# Side-chain swaps in a minibinder against a DUF306 domain-containing protein

The starting design is a 63-residue minibinder that lays a strand, a loop and a helix against a group of strands in its target, a DUF306 domain-containing protein from Altererythrobacter sp. Root672.

Target sequence: MLPAVALSLAASLSACATSSSSEGGGPALTGTEWHLDHFESSDDSIGTIRPKPDEVYTLTLNPDGNITMQLSCNRGGGQWTSADYRKDRGSIELKMGFSSMAACPPGNFDNLTMRLPNVRTFVIQDGKLHLNLMMDAGNYVWRPK

Starting design: GIEIHKETPDSMEFRLDGIDYALQRDGDNYILTDQDGDKLMIVASYVSTNAELAAVIRHDRAQ

This is the structural model for those sequences.
Amino acid sequence: MLPAVALSLAASLSACATSSSSEGGGPALTGTEWHLDHFESSDDSIGTIRPKPDEVYTLTLNPDGNITMQLSCNRGGGQWTSADYRKDRGSIELKMGFSSMAACPPGNFDNLTMRLPNVRTFVIQDGKLHLNLMMDAGNYVWRPK
Amino acid sequence: GIEIHKETPDSMEFRLDGIDYALQRDGDNYILTDQDGDKLMIVASYVSTNAELAAVIRHDRAQ
């Protein structure tokens, strides 16, 4: 009677320990180091703008509301909020608070920090983060590291 | 927090965490200078309180 009842615990608990197979979805919005892949303009005559091969722009949205960025050879940061978002989409507001002052080579995204405050929504699709500008002007597309 | 030593409408000299800094208005932004006179960063004008400024400086140091 007693020993048989006690053994039922082990089998059940072992099965539950392997339920960590929730690796399906794409990268999370927060905590991922996003690397700028391109900007897609809504103006067909502008089209797609990509970083030069030696330029790196990164964006991390920290859970504490801080933004951490690499801006070519500079570092930067700011604050982000989202009043209403689901796991893979929603509103987003970005505020660029500071950047270091090294003289980087001229790049295709020297105006990035001036434009990011005009982002209004995000979508994570096919493992990529899309940051959509107001007035349907275009979107910045980011890949996970 | 921030310990202010000198302040004008366009500038501030202060100490934070044992380090002396200077902040000087430059157009729509501020330039933060460290105690050696080196320009550390441009700070956006929406950073308008001493608590926000301290947070920015500490955030940069943690990077």

The binder's fifth strand and the loop after it pair with the target through backbone hydrogen bonds, Ile42 with target Ser99 and Ala44 with target Gly97. Binder Met41, Val56, His59 and Asp60 gather around target Phe98, while binder Ile31, Lys39 and Ile42 meet target Met101. Binder Tyr46 lies along target Lys95 to Gly97.

All structures and outcomes here are computed rather than measured, with each swap judged by how a structure prediction rates the interface. Each trial is compared with the running best, initially the starting design.

## Trial 1: I31W

Binder Ile31, in the fourth strand, rests against target Met101. Replacing it with tryptophan is predicted to be damaging. The variant has no reliable placement on the target, so its contacts are unknown, but an indole ring may be too bulky for the space beside the methionine.

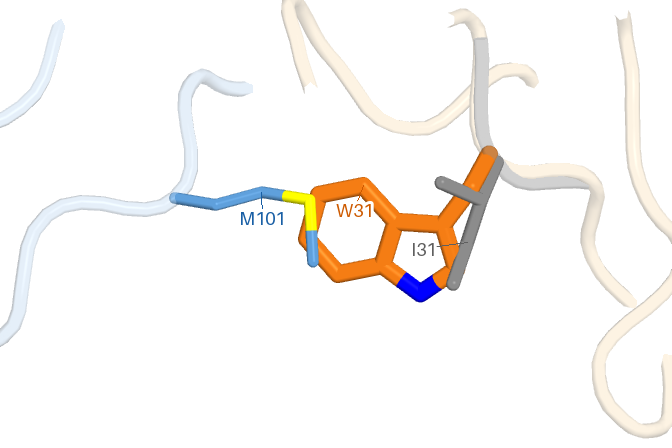
I31W near target Met101, with the variant laid onto the earlier design's pose, the old side chain in gray, the new one in orange and the target residue in blue. These views use one predicted model apiece and draw its polar contacts as dashes; the text counts only contacts that most of the models share.

## Trial 2: K39L

Binder Lys39, in the fifth strand, also touches target Met101 and here becomes leucine. Predicted binding is weaker, and the binder's position is uncertain. Leucine would ordinarily suit a methionine neighbour, which suggests that the charge or reach of lysine contributes something beyond nonpolar contact.

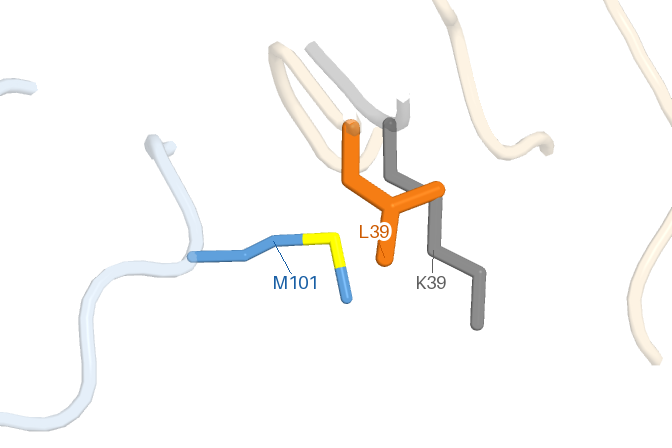
The K39L swap beside target Met101.

## Trial 3: H59F

On the binder's helix, His59 contacts target Asn66 and Phe98 and forms hydrogen bonds to target Thr68 and the Ile67 backbone. A swap to phenylalanine is predicted to be deleterious, and no dependable complex emerges. Phenylalanine keeps an aromatic ring but lacks the ring nitrogens, so the loss of hydrogen bonding is a likely cause.

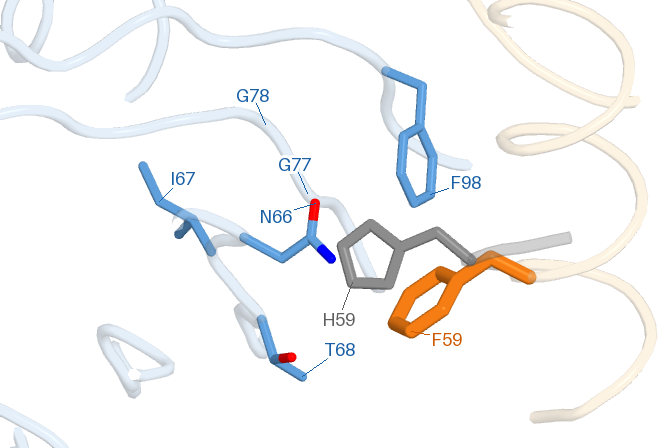
H59F with target Asn66, Ile67, Thr68, Gly77, Gly78 and Phe98.

## Trial 4: I31Y

Tyrosine takes the place of binder Ile31, the fourth-strand neighbour of target Met101. The swap weakens predicted binding and leaves the docking unresolved. Together with the tryptophan result, this suggests that the position suits a compact aliphatic side chain better than a large aromatic one.

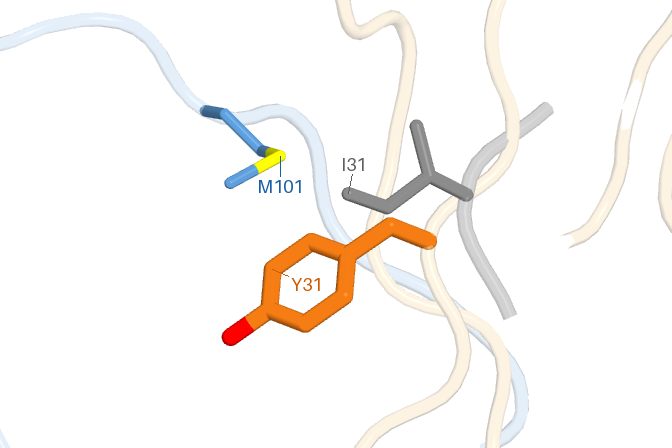
The I31Y swap next to target Met101.

## Trial 5: K39R

Binder Lys39, which leans on target Met101, is exchanged for arginine. The swap is predicted to be neutral, although the variant cannot be placed with confidence, and the starting design remains the running best. The contrast with leucine is consistent with a preference for a long, positively charged side chain.

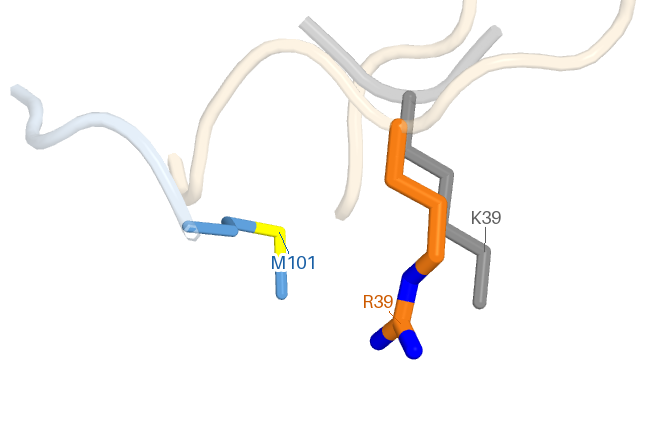
K39R shown with target Met101.

## Trial 6: Y46N

Binder Tyr46 extends from a loop across target Lys95, Met96 and Gly97, hydrogen bonding to the backbones of Lys95 and Gly97. Asparagine in its place is predicted to be damaging. The resulting pose is doubtful, but asparagine, though able to form hydrogen bonds, is probably too short to cover the same surface.

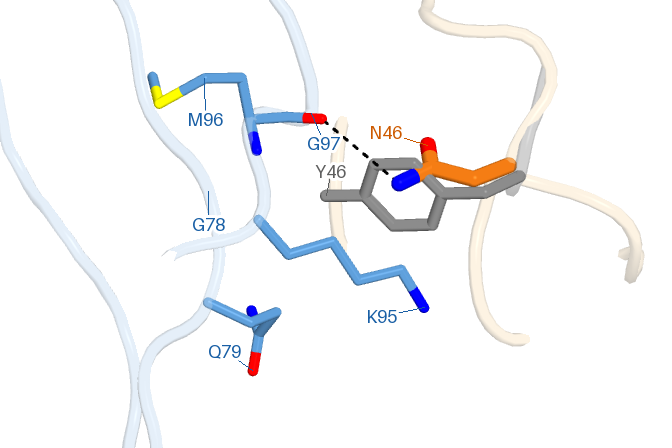
Y46N with target Gly78, Gln79, Lys95, Met96 and Gly97.

## Trial 7: D60Q

Binder Asp60, on the helix, lies against target Arg75 and Phe98 and forms a salt bridge with the arginine. With glutamine here, predicted binding is much stronger, and D60Q is carried forward as the running best.

Gln60 keeps the contact with target Phe98 and gives up the salt bridge. The binder's fifth strand also shifts register, meaning that a different residue now pairs with the target: Met41 takes over from Ile42 in the backbone hydrogen bond to target Ser99. Binder Leu40 comes against target Phe98 and Ser99, Met41 leaves Phe98, and binder Ala44 loses its backbone bond to target Gly97.

One plausible reading is that a carboxylate is costly to bury beside a phenyl ring, even with an arginine nearby, and that a neutral residue lets the binder settle differently. The gain may owe as much to that rearrangement as to glutamine's own contact.

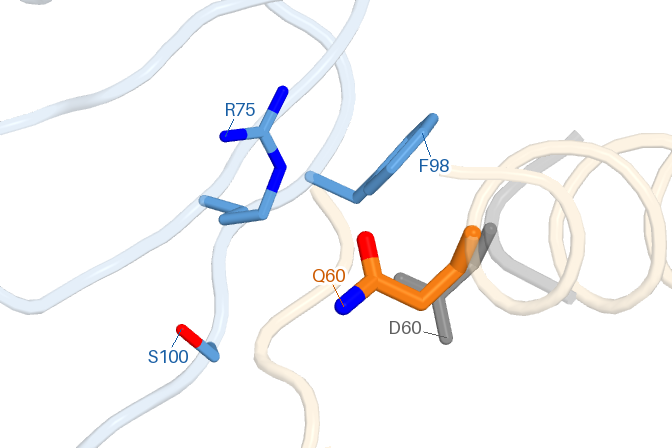
D60Q with target Arg75, Phe98 and Ser100.

## Trial 8: I42K

In the new running best, binder Ile42 only grazes target Gly97 and Phe98 from the fifth strand. Swapping it for lysine is predicted to be severely damaging, with no well-defined docking. Such light contacts do not explain so large a loss; the isoleucine may instead help to hold the pairing strand in shape.

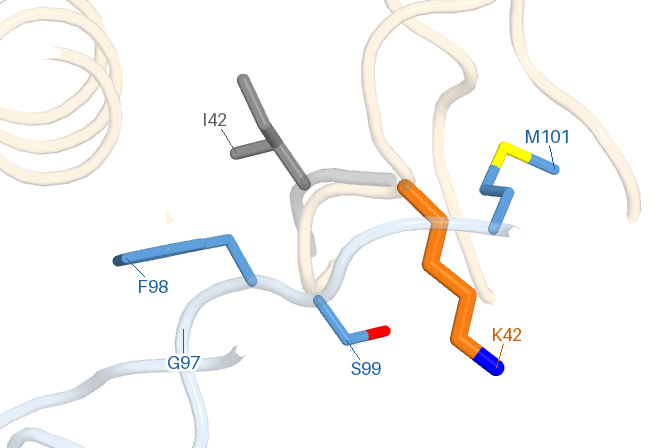
I42K with target Gly97, Phe98, Ser99 and Met101.

## Trial 9: I42T

The same binder Ile42, at the fringe of target Gly97 and Phe98, becomes threonine. Predicted binding is much weaker, and the placement is again unreliable. Threonine retains the branched shape that favors strands, so branching alone appears insufficient, and the nonpolar bulk of isoleucine probably matters.

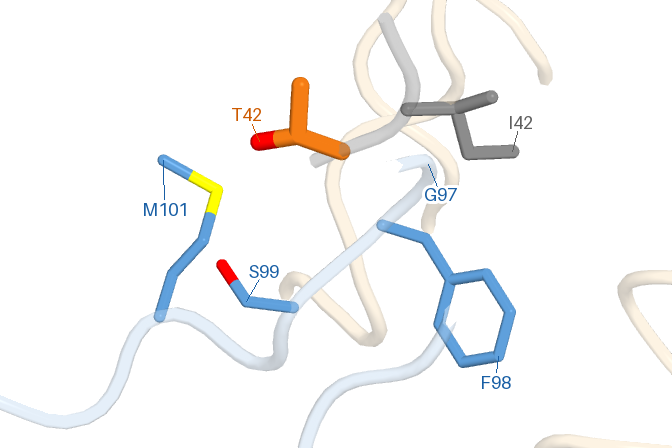
I42T laid onto the earlier design's pose, with target Gly97, Phe98, Ser99 and Met101.

## Trial 10: Y46L

Binder Tyr46 now covers target Gly78, Gln79, Lys95 and Gly97 and hydrogen bonds to the Gly78 backbone. Leucine at this loop position is predicted to be strongly deleterious. Of those partners, it reaches only Gly97. Glycines leave the target's backbone exposed, and a flat ring with a hydroxyl probably fits that surface better than a short, branched chain does.

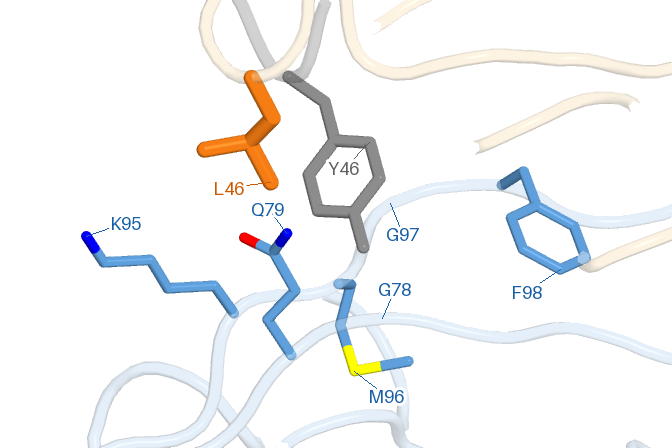
Y46L with target Gly78, Gln79 and Lys95 through Phe98.

## Trial 11: K39L

Leucine replaces binder Lys39 again, this time in the D60Q background, where the lysine makes only glancing contact with target Ser100 and Met101. Predicted binding is far weaker, and the variant finds no convincing position. The contacts do not account for this. A charged residue may help to keep this part of the strand properly oriented, which would also fit the earlier tolerance of arginine.

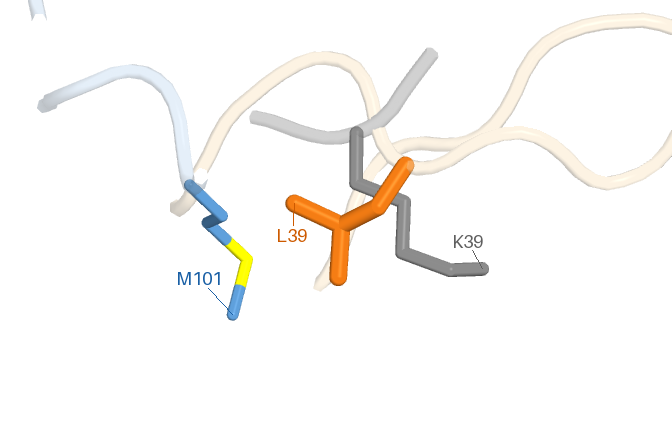
K39L superimposed on the earlier design's pose, near target Met101.

## Trial 12: Q63M

Gln63, the binder's C-terminal residue, sits against target Thr68 and hydrogen bonds to both that residue and the target Gly76 backbone. The swap to methionine is predicted to be advantageous, making D60Q+Q63M the running best.

Met63 forgoes the hydrogen bonds and spreads across target Thr68, Arg75, Gly76 and Phe98. Its flexible, nonpolar side chain probably extends the hydrophobic enclosure of Phe98. Hydrogen bonds at a chain end often compete with water, so those of the glutamine may be worth less than the added packing.

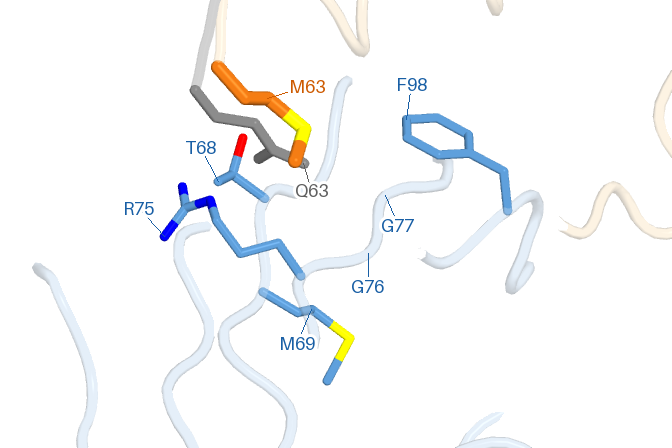
Q63M with target Thr68, Met69, Arg75, Gly76, Gly77 and Phe98.

## Trial 13: M41R

Binder Met41 pairs through its backbone with target Ser99 and rests its side chain on target Met101. Arginine here is predicted to be tolerated, with no clear gain, and is not carried forward. Arg41 preserves both interactions, and binder Ile42 gains firmer contact with target Phe98. The backbone bond needs no particular side chain, and the aliphatic stem of arginine can plausibly stand in for methionine.

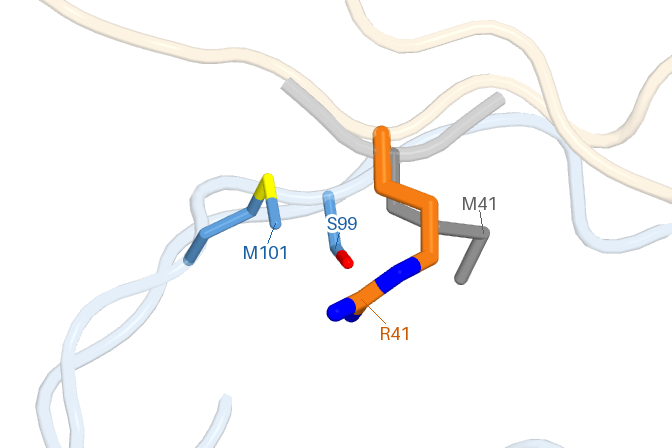
M41R beside target Ser99 and Met101.

## Trial 14: L40H

Binder Leu40, brought against target Phe98 and Ser99 by the strand shift, is changed to histidine. This swap is predicted to be highly damaging. His40 merely brushes target Ser99, Ser100 and Met101 and no longer meets Phe98. The more polar imidazole ring seems a poor substitute for leucine in the nonpolar cluster around that phenylalanine.

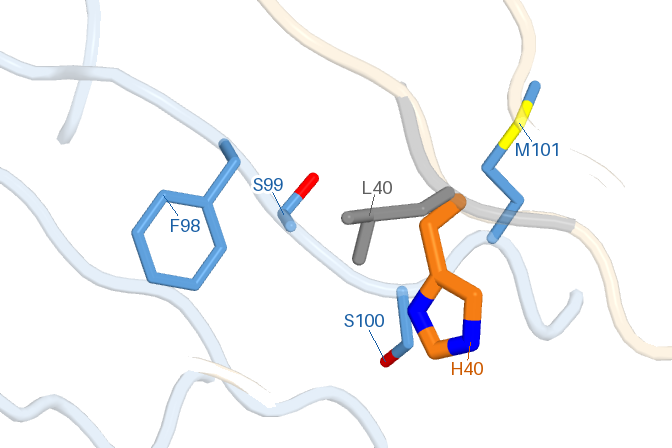
L40H with target Phe98, Ser99, Ser100 and Met101.

## Trial 15: Q60W

Tryptophan replaces binder Gln60, which contacts target Phe98 from the helix. Predicted binding is essentially unchanged, so glutamine stays. Despite its size, Trp60 makes only marginal contact with Phe98. That two such different neutral residues fare alike suggests that the benefit of D60Q comes mainly from removing the aspartate.

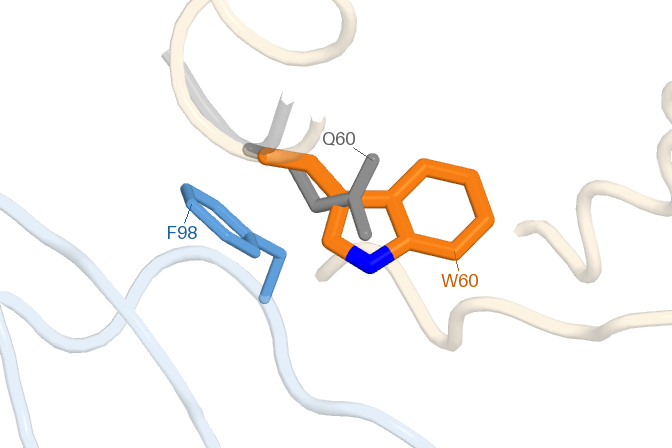
The Q60W swap next to target Phe98.

## Trial 16: D38N

Binder Asp38, in the fifth strand, has no persistent contact with the target. Converting it to asparagine is predicted to be strongly deleterious and leaves the complex poorly defined. Interface contacts offer no explanation. Because the swap removes a charge while nearly preserving shape, the carboxylate may support the binder's own structure or its charge balance.

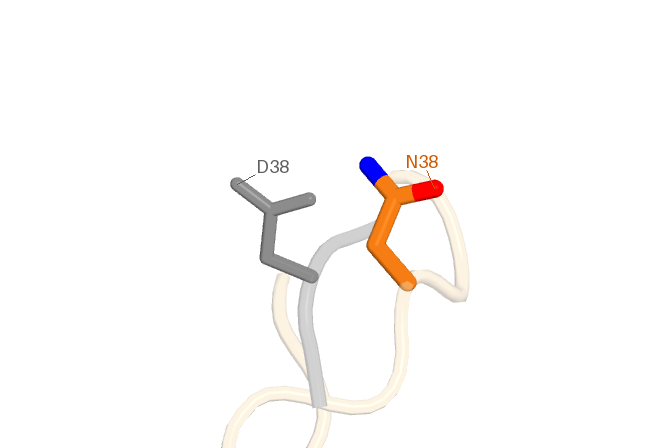
The D38N swap, with no target residue close enough to be drawn.

## Trial 17: Y46M

In the running best, binder Tyr46 lies over target Gly78, Gln79, Met96 and Gly97. With methionine in its place, predicted binding is weaker. Met46 touches target Gln79, Lys95 and Gly97 but misses Gly78 and Met96. Asparagine, leucine and methionine all fall short of tyrosine, pointing to a preference for its broad ring, although none of these swaps separates the ring's role from the hydroxyl's.

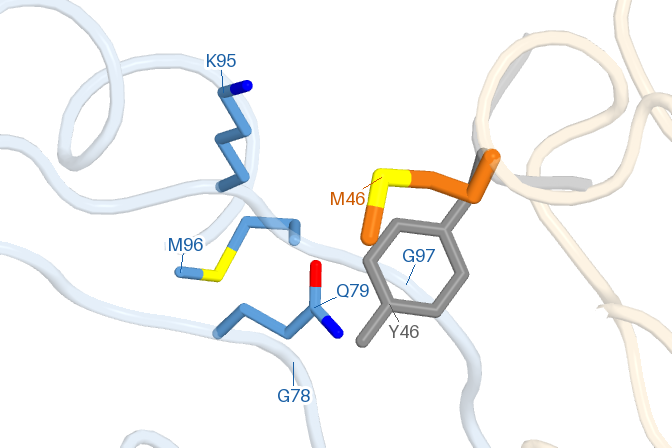
Y46M with target Gly78, Gln79, Lys95, Met96 and Gly97.

## Trial 18: H59F

Phenylalanine is tried at binder position 59 in the D60Q+Q63M background, where His59 contacts target Asn66, Gly77 and Phe98 and hydrogen bonds to the Ile67 backbone. The swap makes predicted binding much weaker, and no trustworthy pose results. Histidine bonds to target Ile67 in both backgrounds tested, so this polar contact probably helps to anchor the helix.

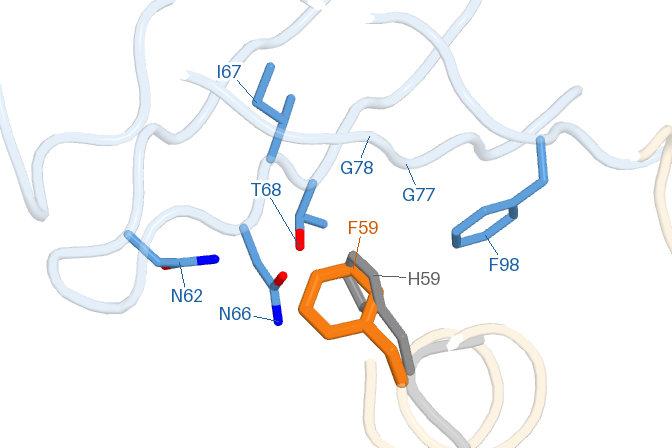
H59F laid onto the earlier design's pose, with target Asn62, Asn66, Ile67, Thr68, Gly77, Gly78 and Phe98.

## Trial 19: I42K

Binder Ile42, still only skimming target Gly97 and Phe98, is swapped for lysine with Met63 now present. The change is predicted to be severely damaging.

Lys42 forms a backbone hydrogen bond with target Ser99 and lies against Ser99 and Met101, as the strand returns to its starting register. Binder Met41 moves back onto target Phe98 and loses its bond to Ser99, binder Ala44 pairs again with target Gly97, and binder Leu40 leaves Phe98 and Ser99. A nonpolar residue at position 42 may therefore stabilize the shifted register, a reading that also fits the threonine result.

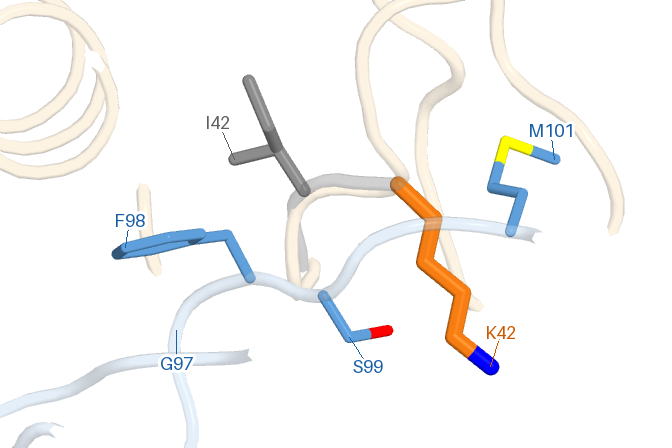
I42K shown with target Gly97, Phe98, Ser99 and Met101.

## The final design: D60Q+Q63M

The best design overall carries D60Q+Q63M. Its predicted binding is much stronger than that of the starting design, and its interface is modelled with confidence.

Final design: GIEIHKETPDSMEFRLDGIDYALQRDGDNYILTDQDGDKLMIVASYVSTNAELAAVIRHQRAM

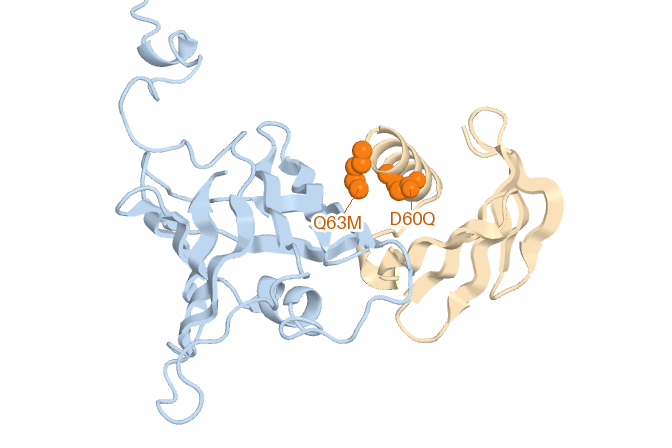
The whole final complex, with the target in pale blue, the binder in pale orange and the side chains that differ from the start as orange spheres.

## What the predictions favor against this target

The predictions favor a binder that pairs a strand with the target's backbone and surrounds target Phe98 with uncharged side chains. In the final design, binder Met41 and Val43 form backbone hydrogen bonds with target Ser99 and Gly97, respectively, while binder Leu40, Val56, His59, Gln60 and Met63 enclose Phe98. Nonpolar side chains are preferred at binder positions 40 and 63. Position 60 accepts glutamine or tryptophan, whereas aspartate is disfavored despite its salt bridge.

Around that core, the favored binder residues are a histidine at 59 to bond with the target Ile67 backbone, a tyrosine at 46 to cover target Gly78 and Gly97, and a compact aliphatic residue at 31 beside target Met101. Binder position 41 accommodates either methionine or arginine. Some binder positions matter despite little or no contact with the target: the predictions prefer isoleucine at 42, aspartate at 38 and a positive charge at 39.

The binder swaps to avoid, on these predictions, are large aromatics at 31, neutralizing the charge at 38 or 39, polar residues at 40 or 42, smaller nonaromatic residues at 46, and a ring that cannot hydrogen bond at 59.